An arginine sits partway along a helix of the flagellar protein FliJ from Bacillota, with glutamates to one side and a greasy patch of valine, isoleucine and tyrosine to the other. A binder lying across it has to suit both kinds of chemistry. Here a 75-residue minibinder is edited against that surface, each step starting from the running best. All structures and effects on binding come from computation, and none from experiment.

Target: MEAFKFSLNRVRNYKSQVLDKEKKVLGTLQRKRDEILEKVETLEKYRDDKIAELSFKQQKGATMSELLSFNYLIENARLQIQAALLELYKAEEEVEAQRQVVITVYQEKTGMDKLEEKQVEEYRLLEAKSAENEIMQVISNRMADKSRNSNSISGIA

Starting binder: MKKYKNIIIGIELLRFAKHKAKEGDPEADELFKVGVKILLLVANGDDDEAVKEELEAIREKFKDDEIFDIYMGDF

Computed backbone of the complex, before any changes:
């Protein structure tokens, strides 16, 4: 049992360590993606707040200078949002690429687990066969001993 | 405002559905419909609760699926 598990245990342990490592990389990329998501949400709130401030100023009779200033801030926010959305898209593509790595390693590990199960069952079948052969040898030896002892007992008798 | 998070959820569910389709899993079509439904909810301006309800139903259905967890476990 222990000897045939030796090489499979090393490979399975290695694959488990690789899986843990790749899951940690995935988590790092997901946190990076979430930071960019917060950046986008913050920029959109800023833009919306400036749009609301402009609307209020227009109701109160804003100067041309005020209108131009608000419109500049709103357009600048819009450009920053566009840039941040591109960052988000790229970060999400990195997450997906790493997710596929994690899935590949998981499937390899699962295949190793199934191979180990098959080899344990094969070993158990070989062990049962060995035990059967030992029993047959004991029976054969007992029959040979009986024949030898019977000949000896008959010579007495 | 969780508009972009909900878009990502919808996209990730579509990706999970694609994975299931490649495996020949009959549930792929249902997953595809739910992913599209989530994206439509976002596009129509529906709130986070509608998306959360759809995601929770799917999460309960696939709670023992490790691949689902790899796609959706951070949401």
């Amino acid at each position: 049992m222990e000897a045939f598990k030796f090489s499979l245990n090393r490979v399975r342990n290695y694959k488990s360590q690789v899986l843990d490592k790749e899951k940690k990389v995935l988590g790092t990329l997901q946190r990076k993606r979430d930071e960019i998501l917060e950046k986008v949400e913050t920029l959109e709130k800023y833009r919306d707040d400036k749009i609301a401030e402009l609307s209020f100023k227009q109701q109160k009779g804003a100067t041309m200078s005020e209108l131009l200033s608000f419109n500049y801030l709103i357009e600048n926010a819009r450009l920053q949002i566009q840039a941040a959305l591109l960052e988000l898209y790229k970060a999400e593509e990195e997450v997906e690429a790493q997710r596929q790595v994690v899935i590949t390693v998981y499937q390899e590990k699962t295949g190793m687990d199934k191979l180990e199960e098959k080899q344990v069952e094969e070993y158990r079948l070989l062990e049962a066969k060995s035990a059967e052969n030992e029993i047959m040898q004991v029976i054969s030896n007992r029959m040979a001993d009986k024949s030898r002892n019977s000949n000896s007992i008959s010579g007495i008798a | 405002m969780k508009k972009y998070k909900n878009i990502i959820i919808g996209i990730e569910l579509l990706r999970f559905a694609k994975h299931k389709a490649k495996e020949g899993d009959p549930e792929a079509d249902e997953l595809f419909k739910v992913g599209v439904k989530i994206l439509l909810l976002v596009a129509n301006g529906d709130d986070d609760e509608a998306v959360k309800e759809e995601l929770e139903a799917i999460r309960e259905k696939f709670k023992d699926d490790e691949i689902f967890d790899i796609y959706m476990g951070d949401f």

The arginine is the target's R99. The binder's first helix runs from the target's E44 toward E92 and E96, while its fourth covers the target's V102, I103 and Y106.

## Step 1: M1I/R15N

The binder's M1 grazes the target's E41, and R15, on the first helix, forms salt bridges with target E92 and E96. Carrying M1I/R15N, the binder is predicted to be greatly impaired relative to the start.

I1 rests against E41, but N15 hardly reaches E96, and binder K3 loses its bridge to target E44. The missing charge pairs probably outweigh the added packing.

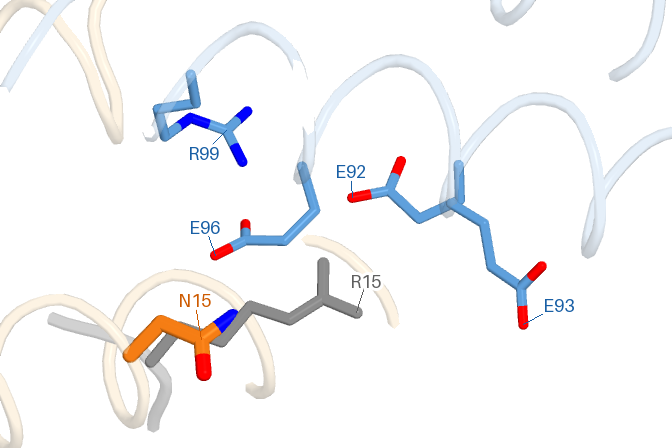
R15N beside target E92, E96 and R99, with the old side chain gray, the new one orange and target residues blue. The close-ups each come from a single predicted structure, whose polar contacts are dashed; the text counts only contacts that most of the models share.

## Step 2: R15D/D74Q

Binder R15 pairs with the target's glutamates, while D74, in the tail, hydrogen-bonds to target Q30 and bridges to R33. Following R15D/D74Q, the binder is expected to bind less tightly.

Q74 hydrogen-bonds to both partners but has no charge to offer. D15 puts an acid near target E96, plausibly turning attraction into repulsion.

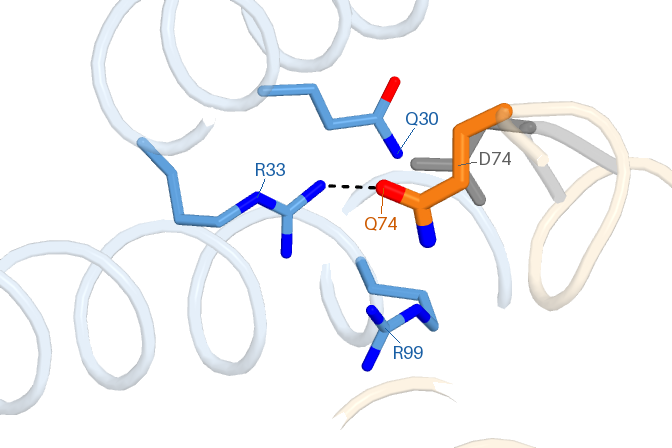
D74Q with target Q30, R33 and R99.

## Step 3: K2Q/Y4N/F75Y

Binder Y4, on the first helix, lies against target L37, V40, E44 and L85. Near the binder's ends, K2 brushes target E41 and F75 brushes target R33. With K2Q/Y4N/F75Y, the modelled grip loosens sharply.

Y75 gains a hydrogen bond to R33. N4 keeps tyrosine's hydrogen bond to E44 but packs only against L37, suggesting that the ring's bulk matters.

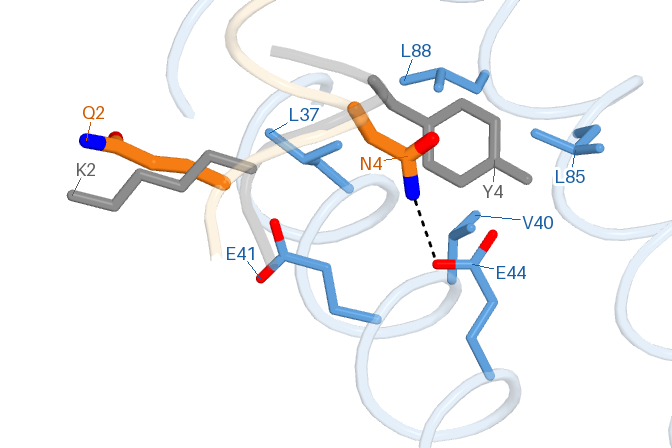
Y4N and K2Q near target L37, V40, E41, E44 and L85.

## Step 4: I8L/Y71H

Binder I8, on the first helix, only skims target R33, L88 and E92. Y71, on the fourth, leans on target R99 and I103 and hydrogen-bonds to Q100. Here's the takeaway for I8L/Y71H: predicted binding improves, and both replacements are carried forward.

L8 settles against target R33, L37 and E92, while H71 retains only I103. Leucine's different branching may fit the surface better, though neither replacement is tested alone.

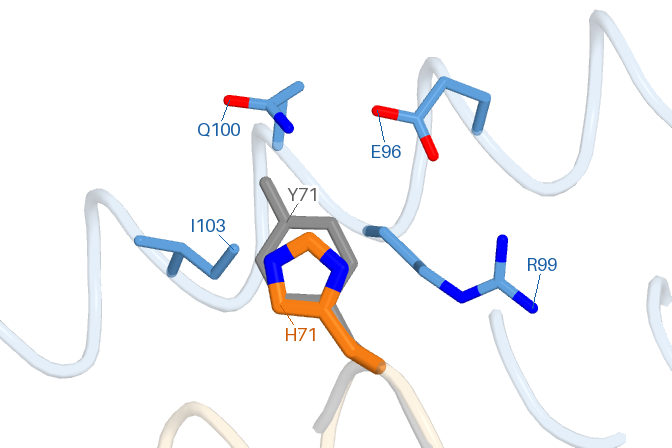
Y71H with target R99, Q100 and I103.

## Step 5: M1S/H19F

Binder M1 and H19 lie at the fringe, just reaching target E41 and Q107 respectively. Carrying M1S/H19F, the binder is about unchanged in computed binding, and the running best stays.

S1 still grazes E41, and F19 skims target I103 and Q107, apparently too lightly for its hydrophobic ring to help.

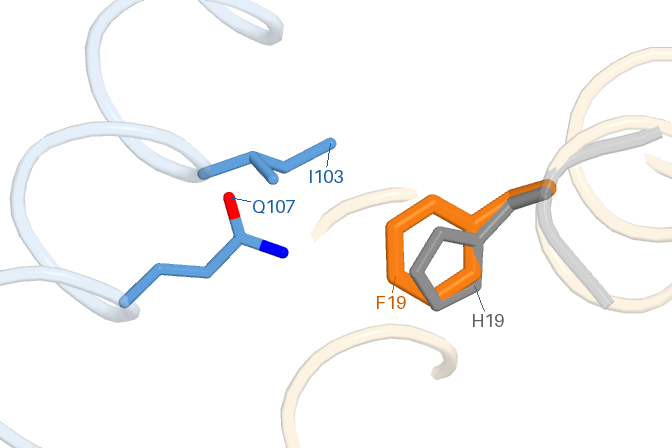
H19F near target I103 and Q107.

## Step 6: I58M/I67V/H71Y

Binder I58, on the third helix, has no lasting target contact. I67 sits against target I103 and Y106, and H71 against I103. Following I58M/I67V/H71Y, the binder is predicted to bind less tightly.

M58 stays off the interface, and Y71 recovers its original contacts. The shorter V67 loses I103, and binder D74 now lies near the like-charged target D34. Either could contribute; restored contacts evidently do not guarantee a gain.

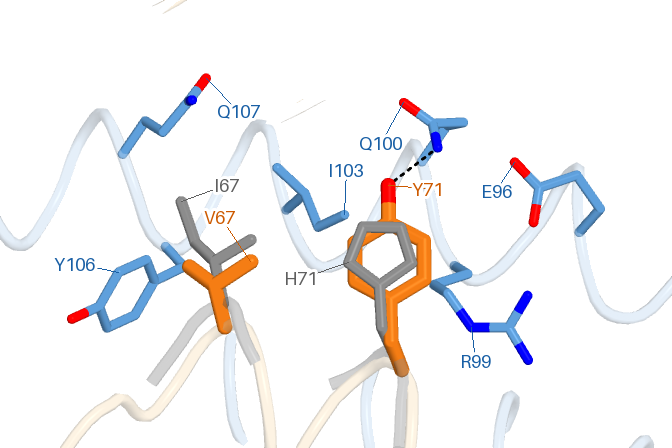
H71Y and I67V with target R99, Q100, I103 and Y106.

## Step 7: K2H/E12A/D29E

Binder E12, on the first helix, bridges to target R99 but also sits near the acidic E92 and E96. K2 grazes target E41, and D29 is off the interface. The binder is altered by K2H/E12A/D29E, and its predicted grip tightens. This becomes the running best.

H2 hydrogen-bonds to E41, while A12 and E29 make no steady contact. Binder F75 settles onto target R33, and H71 eases off target I103. Relief from repulsion may more than repay the lost bridge, but the new contacts could also explain the gain.

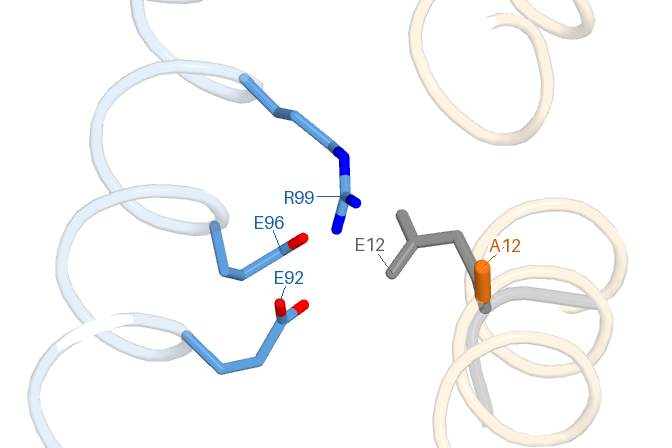
E12A beside target E92, E96 and R99.

## Step 8: Y4F/I67N/H71W

Binder Y4 covers target V40, E44 and L85, I67 covers target I103 and Y106, and H71 now only brushes the target. The takeaway for Y4F/I67N/H71W: modelled binding deteriorates badly.

F4 keeps the packing but, lacking a hydroxyl, loses the hydrogen bond to E44. Polar N67 gives up I103, and binder E66 and D74 lose their links to target K23 and Q30. W71's new packing against target R99 and I103 apparently cannot compensate.

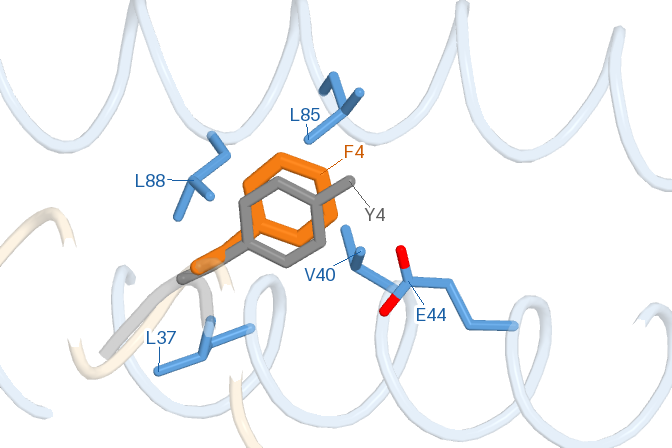
Y4F among target V40, E44 and L85.

## Step 9: K5N/I67M/F75D

Binder K5 rests on target L37, I67 on target I103 and Y106, and F75 on target R33. Carrying K5N/I67M/F75D, the binder is severely impaired in predicted binding.

The complex cannot be modelled reliably, so there are no trustworthy contacts to explain the drop.

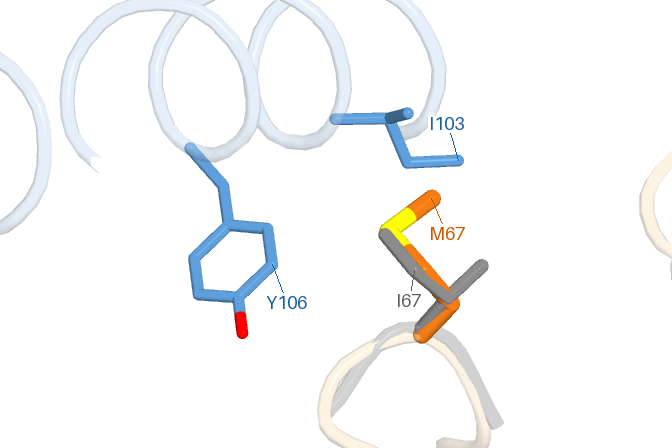
I67M near target I103 and Y106, with the variant laid onto the earlier design's pose.

## Step 10: Y4S/I70V/D74H

Binder I70, on the fourth helix, nestles among target R99, V102 and I103, with a backbone hydrogen bond to R99. Y4 covers the patch around target V40, and D74 holds target Q30 and R33. Following Y4S/I70V/D74H, the binder is expected to bind far less tightly.

No dependable placement emerges. Shrinking two packing residues while removing an acid may weaken too many attachments at once, but that is conjecture.

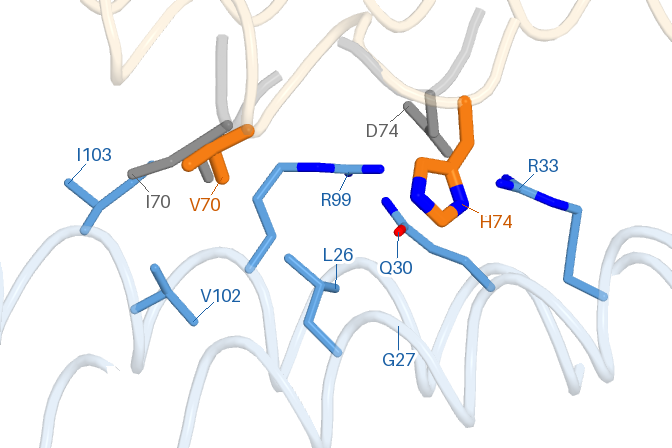
I70V and D74H near target Q30, R33, R99, V102 and I103, overlaid on the earlier design's pose.

## Step 11: Y4R/K5E/E66M

Binder Y4 and K5 meet the target around V40 and L37. E66, on the fourth helix, bridges to target K23 and leans on Y106. With Y4R/K5E/E66M, the computed grip loosens.

The binder sits differently: R4 touches L37 and pairs with target E41, while E5 and M66 find no stable partners. The new bridge seems a poor trade for the ring and the old bridge.

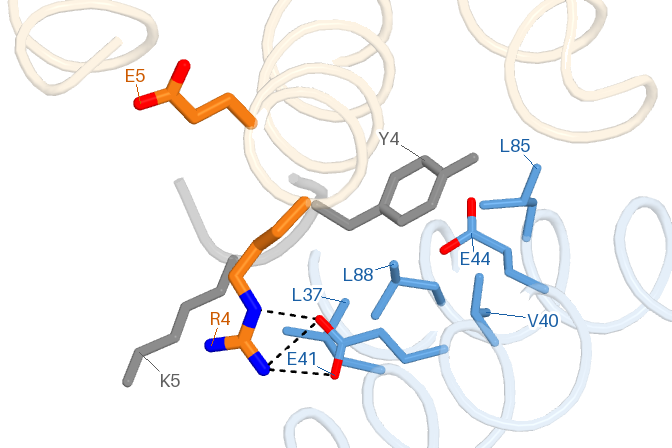
Y4R and K5E with target L37, V40, E41 and E44.

## Step 12: H2G/R15E/F75Q

Binder H2 hydrogen-bonds to target E41, R15 bridges to target E92 and E96, and F75 lies on target R33. Here's the takeaway for H2G/R15E/F75Q: predicted binding deteriorates steeply.

G2 loses contact, Q75 only grazes target R99, and E15 faces the like-charged E96. Every replacement of R15 so far accompanies a decline, which suggests a need for positive charge here, although none comes alone.

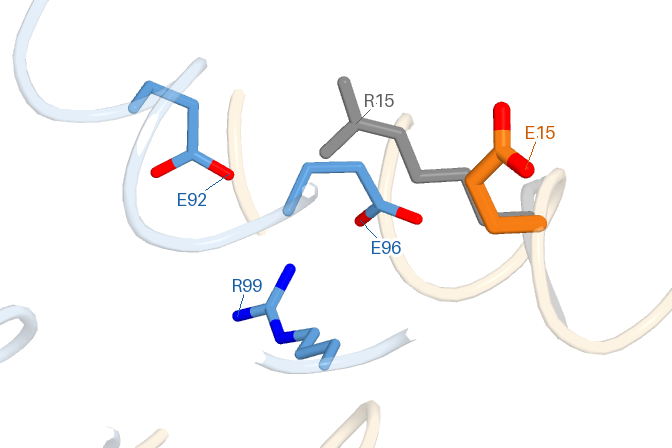
R15E beside target E92, E96 and R99.

## Step 13: H2Y/E66Y/I70F

Binder H2 and E66 make polar links to target E41 and K23, and I70 sits by target V102. Carrying H2Y/E66Y/I70F, the binder is modelled as much weaker than the running best.

F70 keeps the backbone bond to target R99 and spreads over K23, V102, I103 and Y106. Y66 still touches Y106, but both polar links are gone. Their loss may be the cost, or the larger ring may fit less well.

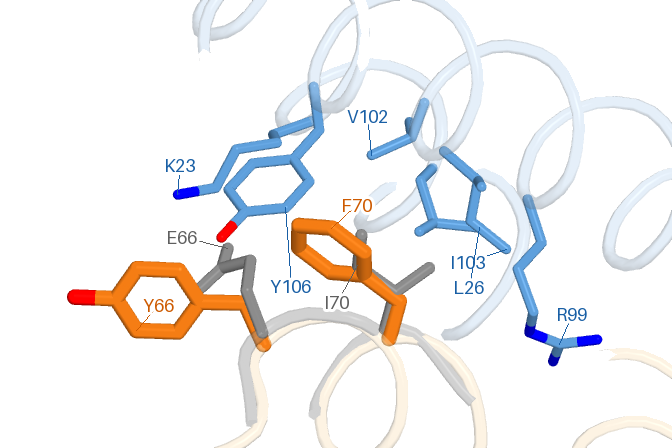
I70F and E66Y with target K23, R99, V102, I103 and Y106.

## Step 14: M1S/L39Q

Neither binder M1 nor L39, on the second helix, touches the target consistently. Following M1S/L39Q, the binder is predicted to bind about as tightly as the running best, which is retained.

S1 and Q39 also stay clear of the target. Binder K3 loses its bridge to target E44, hinting that this pair is dispensable.

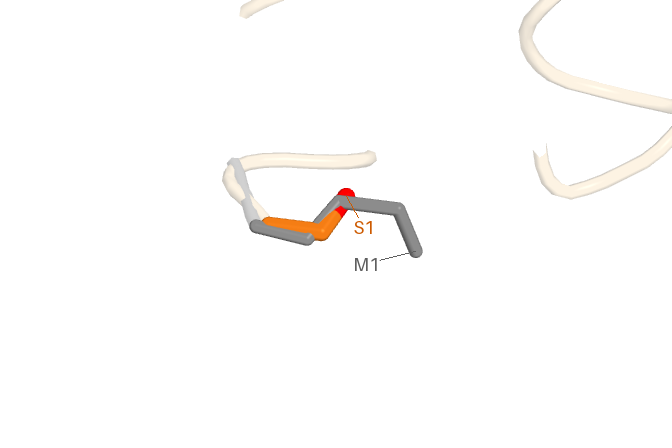
M1S, with no target residue close enough to draw.

## Step 15: L8S/I67L/I70K

Binder L8 rests against target E92, while I67 and I70 cover the hydrophobic patch around target I103. The binder is altered by L8S/I67L/I70K, and its expected grip loosens greatly.

It adopts another pose, in which none of the new residues holds a contact. A charged lysine probably suits that patch poorly, and serine offers little to pack with.

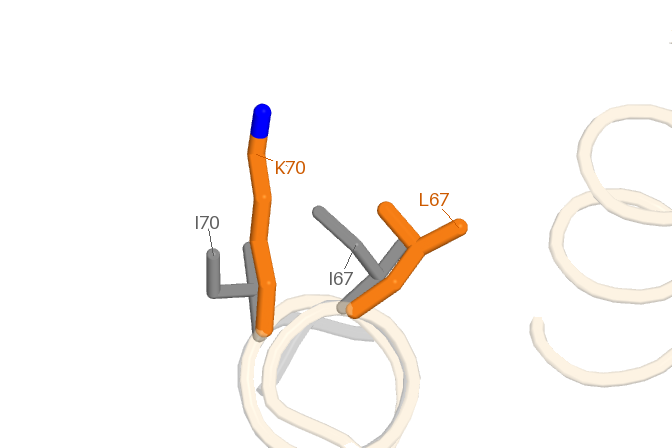
I70K and I67L, with the old binder laid onto the new pose and no target residue close enough to draw.

## Step 16: K5E/H19N/I70F

Binder K5 lies on target L37, H19 skims target Q107, and I70 sits among target R99, V102 and I103. The takeaway for K5E/H19N/I70F: computed binding deteriorates heavily.

The binder shifts, leaving all three new residues without steady partners. F70 stayed on the patch in step 13, so the ring alone need not force a move. K5E appears in both this shift and that of step 11, making an acid near target E41 and E44 a suspect.

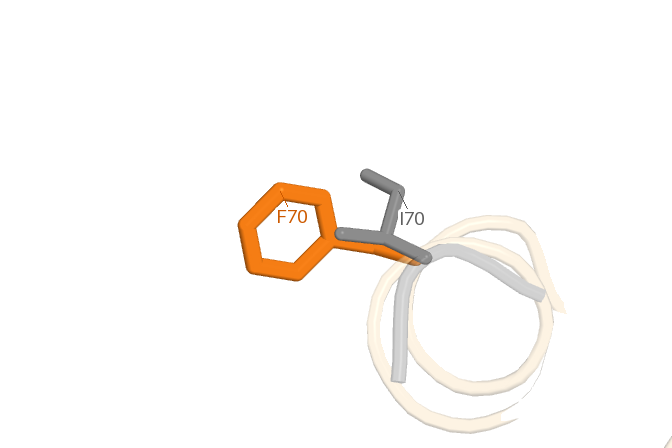
I70F, with the old binder laid onto the new pose and no target residue within drawing range.

## What FliJ wants from a binder

The best design comes from step 7. It carries K2H/I8L/E12A/D29E/Y71H, has a confidently modelled interface, and is predicted to bind far better than the start.

Final binder: MHKYKNILIGIALLRFAKHKAKEGDPEAEELFKVGVKILLLVANGDDDEAVKEELEAIREKFKDDEIFDIHMGDF

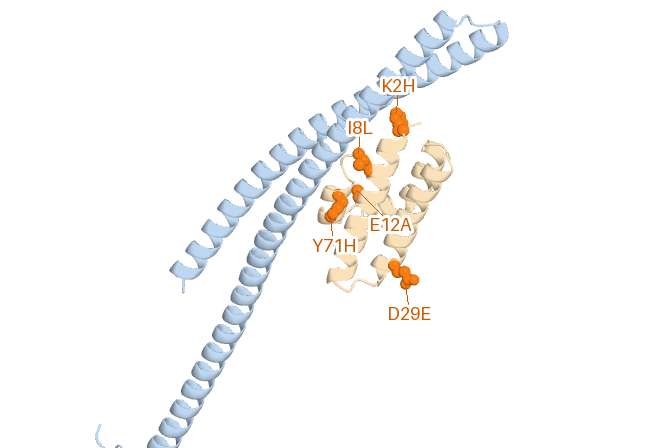
The final complex, with the target pale blue, the binder pale orange and side chains that differ from the start as orange spheres.

Because the replacements come in groups, preferences at single positions are inferences. Along the binder's first helix, the predictions favor tyrosine at 4, packing against target V40 and L85 and hydrogen-bonding to E44, and leucine at 8. They favor a small neutral residue at 12 and arginine at 15, facing target E92 and E96. Just before that helix, histidine at 2 supplies a hydrogen bond to target E41.

At the binder's other end, they favor isoleucines at 67 and 70 over the target's hydrophobic patch, flanked by acids at 66 and 74 for target K23 and R33. Histidine suffices at 71, and phenylalanine at 75 adds packing against R33.

The predictions argue against acids near the target's glutamates, small or charged residues in place of binder Y4, and shorter or polar side chains on the hydrophobic patch. Larger rings at 70 and 71 also deserve caution, since their extra contacts never rescue a design that gives up contacts elsewhere.